Student: How does a helical binder cover a patch of beta sheet where greasy side chains lie among polar and charged ones? Burying the first kind means finding partners, or leaving water, for the second. The target is a PAS domain-containing protein from an unclassified Flavobacterium, and the binder has 77 residues.

Target sequence: MGILKGPDHVYELANELYLQLIDKRDIIGKTVKEVLPELETQGIFEILDTVYRTGETFSANEMLIKLDRYGNGKLVDAYLNFIYQAHRDANNNIDGILFFANDVTEQVLSRKKSKKEKKCIRI

Starting binder: LRRRRLLRRFRRRMRRAYREVARRYGLPPLSAEYREFFRAMGEQVIPSVETEAEFRAQVEINADQVASVFEALARAA

Tutor: The binder presents its second and third helices to that surface. Every structure and effect on binding here comes from computation rather than experiment. Each trial is built on the best design so far and compared with it.

Student: What does Gln58Trp do, in the binder's third helix?

Tutor: It is predicted to impair binding. Gln58 grazes the target's Asn102 and Gln107, and tryptophan only brushes Asn102. Meanwhile binder Met41 and Val45 lose their packing on target Ile83 and Phe100, respectively. The large ring may disturb the fit while gaining nothing.

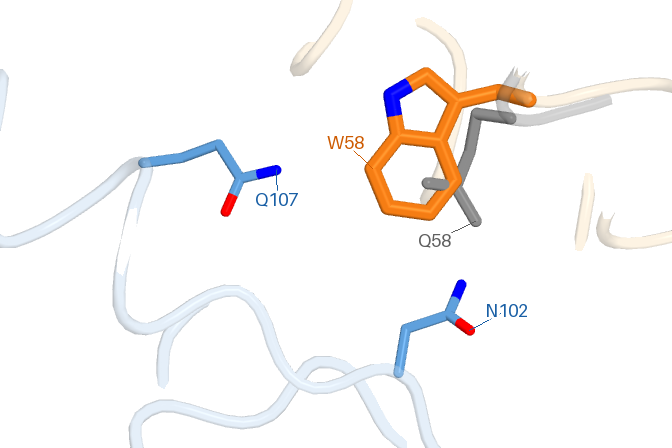
Gln58Trp beside target Asn102 and Gln107, with the old side chain gray, the new one orange and target residues blue. Throughout, dashed lines are the polar contacts of just the one model drawn; only those that persist from model to model count as bonds in the text.

Student: And Ala40Met with Gln44Arg, in the second helix?

Tutor: The pair is predicted to be severely damaging. Ala40 sits at the edge of target Ile83, while Gln44 hydrogen-bonds to the backbone of target Ala60 and Phe82. After the substitutions, the binder cannot be placed reliably. A long, charged arginine may suit that spot poorly, but neither change can be singled out.

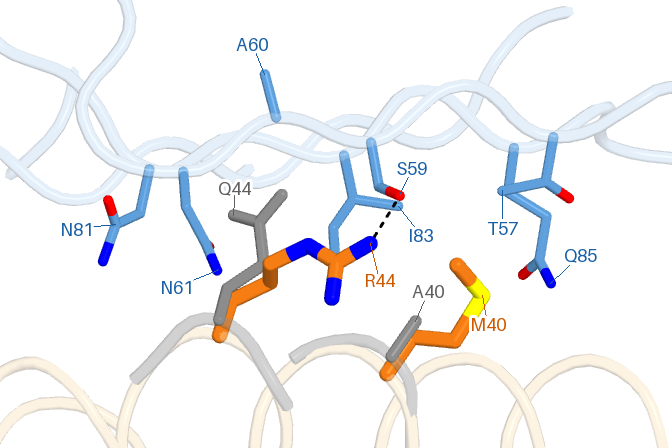
Ala40Met and Gln44Arg with target Ser59, Ala60, Asn81 and Ile83.

Student: What about Ser48Glu, farther along that helix?

Tutor: Predicted binding is improved. Serine scarcely reaches the target's Asn81, Val104 and Gln107. Glutamate hydrogen-bonds to Asn81 and rests against Val104, and this extra reach seems to outweigh the like charge of nearby target Glu62. Glu48 is carried forward.

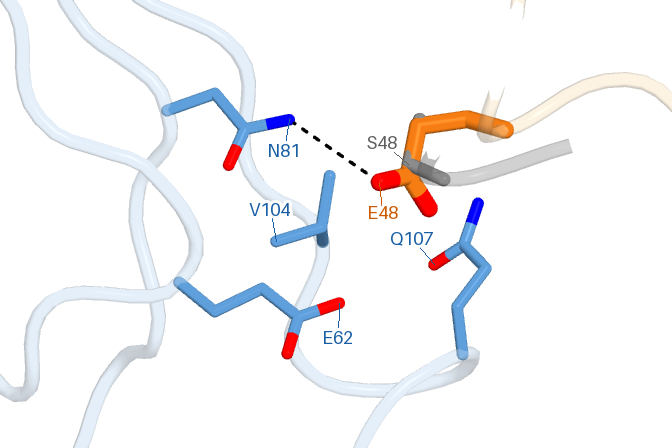
Ser48Glu with target Glu62, Asn81, Val104 and Gln107.

Student: How do Glu33Arg and Phe37Met fare together?

Tutor: They are predicted to be strongly deleterious, leaving no dependable model of the complex. Binder Glu33 forms a salt bridge with target Arg88, and Phe37 nestles among target Met1, Ile83, Gln85, Leu98, Phe99 and Phe100. Reversing the charge could cause repulsion, and removing the ring could loosen that cluster. Either or both may be responsible.

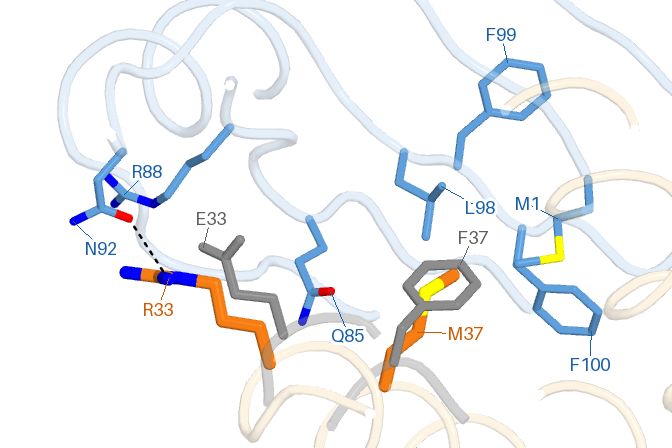
Glu33Arg and Phe37Met with target Met1, Arg88, Leu98 and Phe100.

Student: What happens with Val66Thr, in the third helix?

Tutor: Predicted binding is reduced. Valine lies against target Met1, which threonine hardly meets, and binder Val45 and Val69 lose contact with target Phe100 and Ile3, respectively. The two side chains have similar shapes, so the likely problem is a hydroxyl in a nonpolar spot.

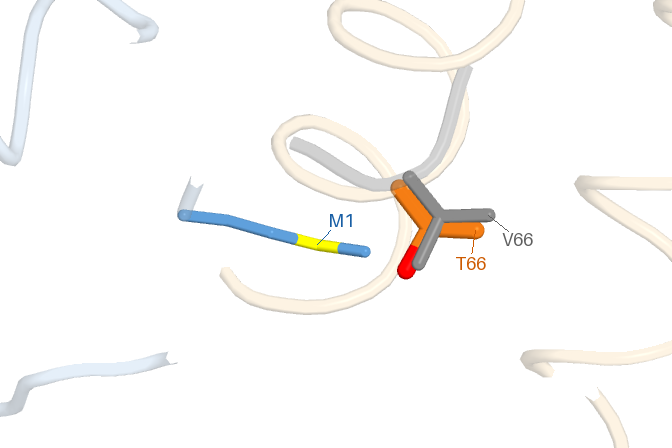
Val66Thr with target Met1.

Student: And Val45Met, back in the second helix?

Tutor: It is predicted to impair binding sharply. Valine leans on target Phe100, whereas methionine finds no lasting partner. Binder Glu48 also comes away from target Val104, and Val66 from Met1. The longer chain may shift how the helices sit, though the contacts alone don't explain so large a drop.

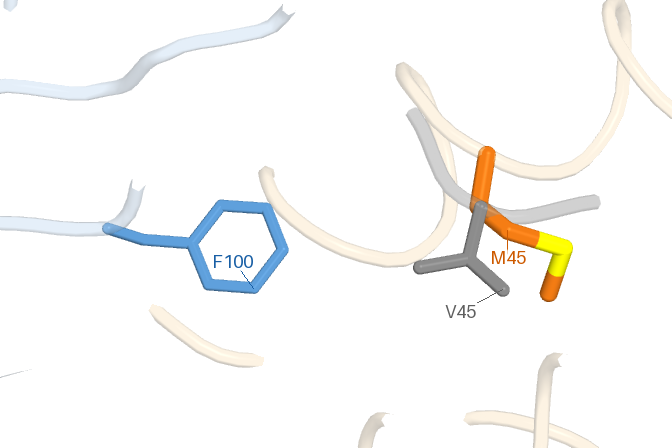
Val45Met with target Phe100.

Student: What comes of Phe37Leu with Glu48Asn?

Tutor: This combination is predicted to be deleterious. Leucine still meets target Ile83 and Gln85 but misses Met1, Leu98, Phe99 and Phe100. Asparagine gives up glutamate's contacts with target Asn81 and Val104, settling against Gln107. Binder Tyr34 and Ala40 lose contacts too. Both replacements seem too short, but their costs cannot be separated.

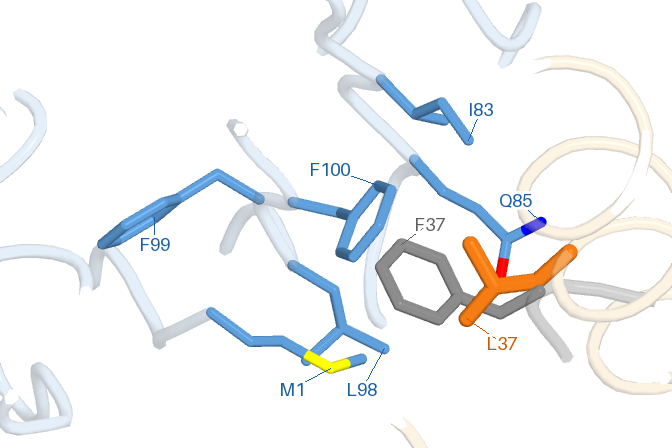
Phe37Leu with target Met1, Ile83, Gln85, Leu98, Phe99 and Phe100.

Student: What does Gln65Glu do in the third helix?

Tutor: It is predicted to be beneficial. Glutamine lies against the target's Met1 and Leu17. Glutamate keeps both contacts and adds hydrogen bonds to the Met1 backbone and to Asn15. A carboxylate is a strong acceptor with much the same shape as the amide, which probably explains the gain. Glu65 joins Glu48 in the best design so far.

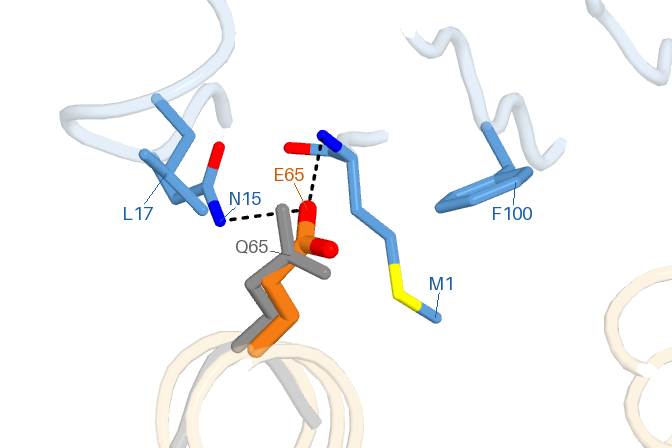
Gln65Glu with target Met1, Asn15 and Leu17.

Student: How about Glu33Asp with Phe70Ser?

Tutor: Together they are predicted to impair binding. Aspartate preserves the salt bridge to target Arg88, but the backbone hydrogen bond with Gln85 goes. Serine, in the third helix, cannot maintain phenylalanine's contact with target Met1, and binder Tyr34 loses its hydrogen bond to target His87. Keeping the charge is evidently not enough to protect this pair.

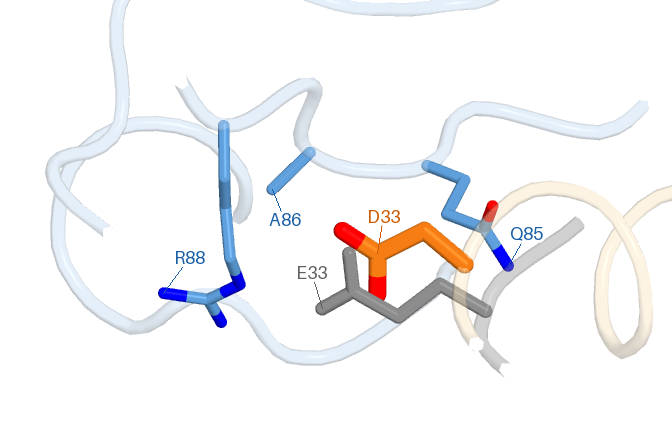
Glu33Asp with target Gln85, Ala86 and Arg88.

Student: And Ala40Leu with Val45Leu?

Tutor: Predicted binding is greatly improved. Leu40 extends alanine's contact with target Ile83 to Ser59 as well. Val45 by now only skims target Phe100, and Leu45 makes no consistent contact. Binder Glu36 gains a hydrogen bond to target Thr57, and Glu48 now lies against target Glu62, although the Tyr34 bond to target His87 and the Gln44 packing on target Phe82 disappear. Better coverage of the sheet by Leu40 is a plausible cause, but Leu45 could help indirectly, and neither is tested alone. Both are carried forward.

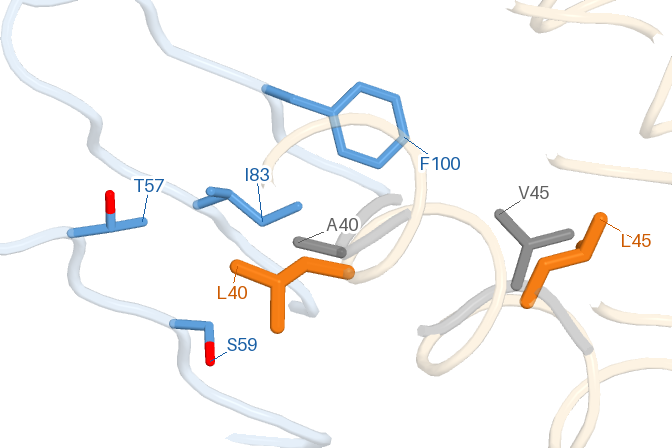
Ala40Leu and Val45Leu with target Thr57, Ser59, Ile83 and Phe100.

Student: What is the effect of Glu48Gly?

Tutor: It is predicted to be damaging. In the best design so far, Glu48 touches target Glu62, Val104 and Gln107, hydrogen-bonds to Asn81 and forms a salt bridge with Arg111. Glycine retains only a faint contact with Gln107, and binder Glu36 lets go of target Thr57. Relieving the repulsion from Glu62 apparently cannot repay those losses, and glycine also tends to weaken helices.

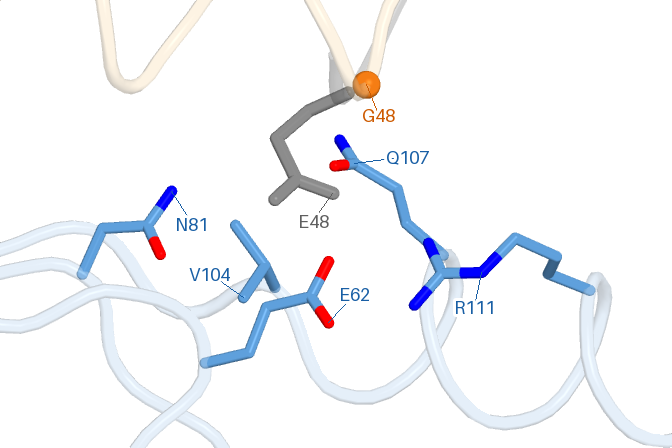
Glu48Gly with target Glu62, Asn81, Val104, Gln107 and Arg111.

Student: What about Gln44Leu?

Tutor: Predicted binding is essentially unchanged. Glutamine's hydrogen bonds to target Asn61 and the backbone of Ala60 and Phe82 vanish. Leucine, however, fits against Asn61, Asn81 and Ile83 and keeps the backbone hydrogen bond with Asn81. Nonpolar packing seems able to stand in for the polar network. The design keeps Gln44.

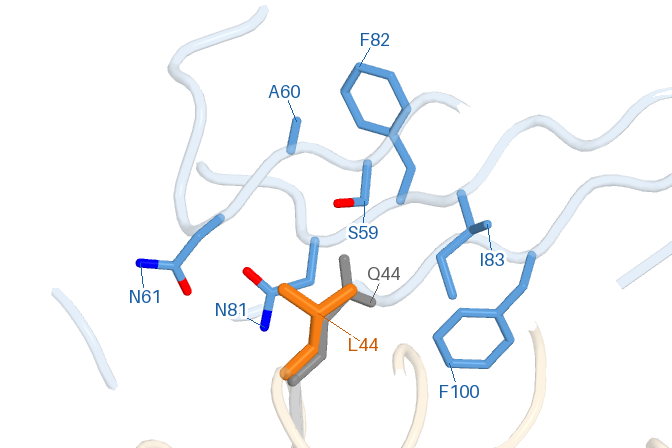
Gln44Leu with target Ala60, Asn61, Asn81, Phe82 and Ile83.

Student: And Met41Ile, in the middle of that helix?

Tutor: A large reduction in binding is predicted. Both side chains contact target Ile83 and Phe100, so the visible differences lie elsewhere. Binder Glu33, Glu36 and Leu40 lose contacts with target Gln85, Thr57 and Ser59, respectively, while Val69 gains one with target Asn15. Isoleucine branches close to the backbone and may nudge the helix aside where flexible methionine adapts.

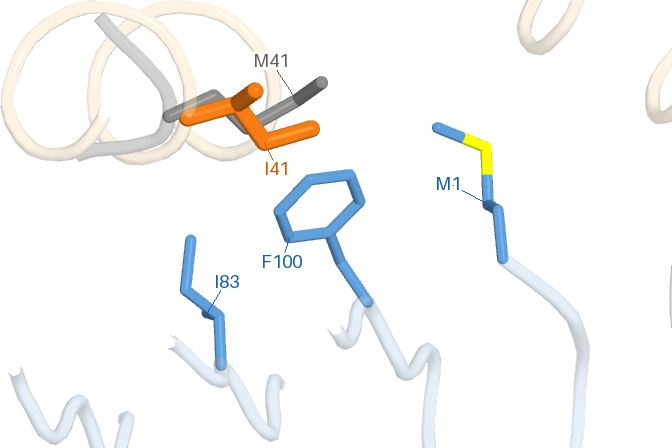
Met41Ile with target Met1, Ile83 and Phe100.

Student: How does Glu36Thr fare?

Tutor: It is predicted to be neutral. The hydrogen bond to target Thr57 is lost, and threonine merely brushes target Gln85. That bond therefore seems to be worth little, perhaps because water can replace it. Its loss in other trials may signal a shifted helix more than cause the decline. Glu36 stays.

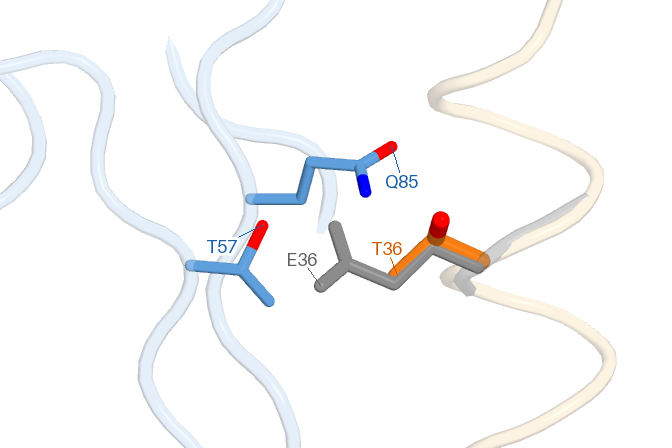
Glu36Thr with target Thr57 and Gln85.

Student: What happens with Glu33Ile and Leu40Glu?

Tutor: They are predicted to be highly damaging. Isoleucine keeps the backbone hydrogen bond with target Gln85 but loses the salt bridge and packing with Arg88. Glu40 leaves target Ser59 and sets a charged side chain against nonpolar Ile83. Binder Glu36, Gln44 and Glu48 each lose a hydrogen bond, while Glu65 gains contact with target Phe100. Both substitutions look mismatched to their neighbours, so either could drive the drop.

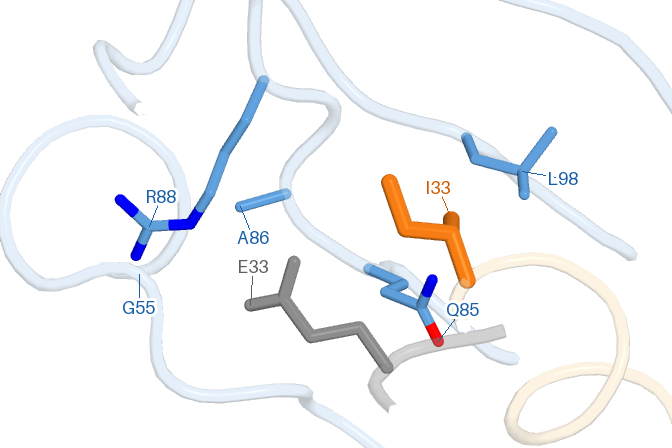
Glu33Ile with target Gln85, Arg88 and Leu98.

Student: And Gln44Asn with Glu48Ser?

Tutor: Predicted binding is reduced. Asn44 hydrogen-bonds with target Ser59, Ala60, Asn61 and Asn81, but loses glutamine's contacts with Phe82 and Ile83. Ser48 bonds to target Glu62 and Asn81 and still meets Val104, yet gives up the Arg111 salt bridge. The binder's Glu36 bond also goes. The new hydrogen bonds apparently do not compensate for the pair's shorter reach.

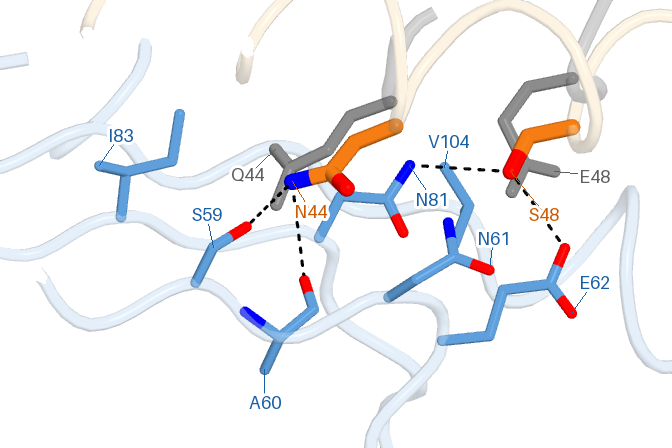
Gln44Asn and Glu48Ser with target Ser59, Glu62, Asn81, Ile83 and Val104.

Student: Which design is best overall?

Tutor: The one carrying Ala40Leu, Val45Leu, Ser48Glu and Gln65Glu. Its predicted binding is far better than that of the starting binder, and its interface is modelled with confidence.

Final binder: LRRRRLLRRFRRRMRRAYREVARRYGLPPLSAEYREFFRLMGEQLIPEVETEAEFRAQVEINADEVASVFEALARAA

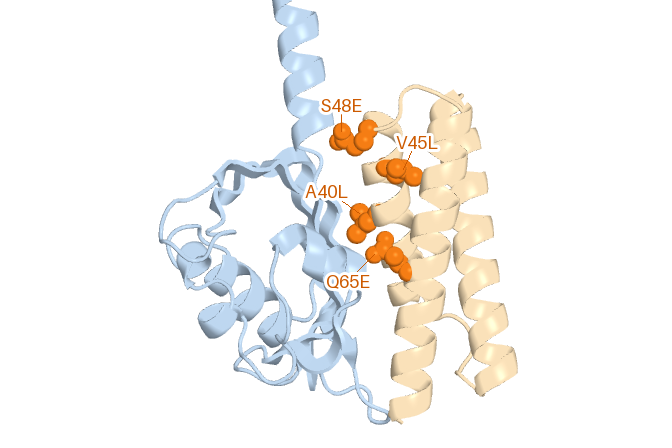
The final complex, with the target pale blue, the binder pale orange and the side chains that differ from the start as orange spheres.

Student: So what does this target want from a binder?

Tutor: The predictions favor a nonpolar centre over the target's Ile83, Leu98 and Phe100, with aromatic Phe37, flexible Met41 and the Leu40 and Leu45 pair on the binder. Nonpolar residues on the third helix, including Val66, Val69 and Leu73, cover the area around target Met1, Ile3 and Leu13.

Around that centre they favor glutamates: binder Glu48 reaching target Asn81 and Arg111, Glu65 accepting hydrogen bonds from target Met1 and Asn15, and Glu33 facing target Arg88. The evidence for Glu33 and Phe37 comes only from paired substitutions. Binder position 44 accepts glutamine or leucine, and position 36 glutamate or threonine.

They disfavor isoleucine at binder position 41, methionine at 45, tryptophan at 58, threonine at 66 and short side chains at 48. Less certainly, they also argue against a charge at 40, arginine at 44, and losing the acid at 33 or the ring at 37.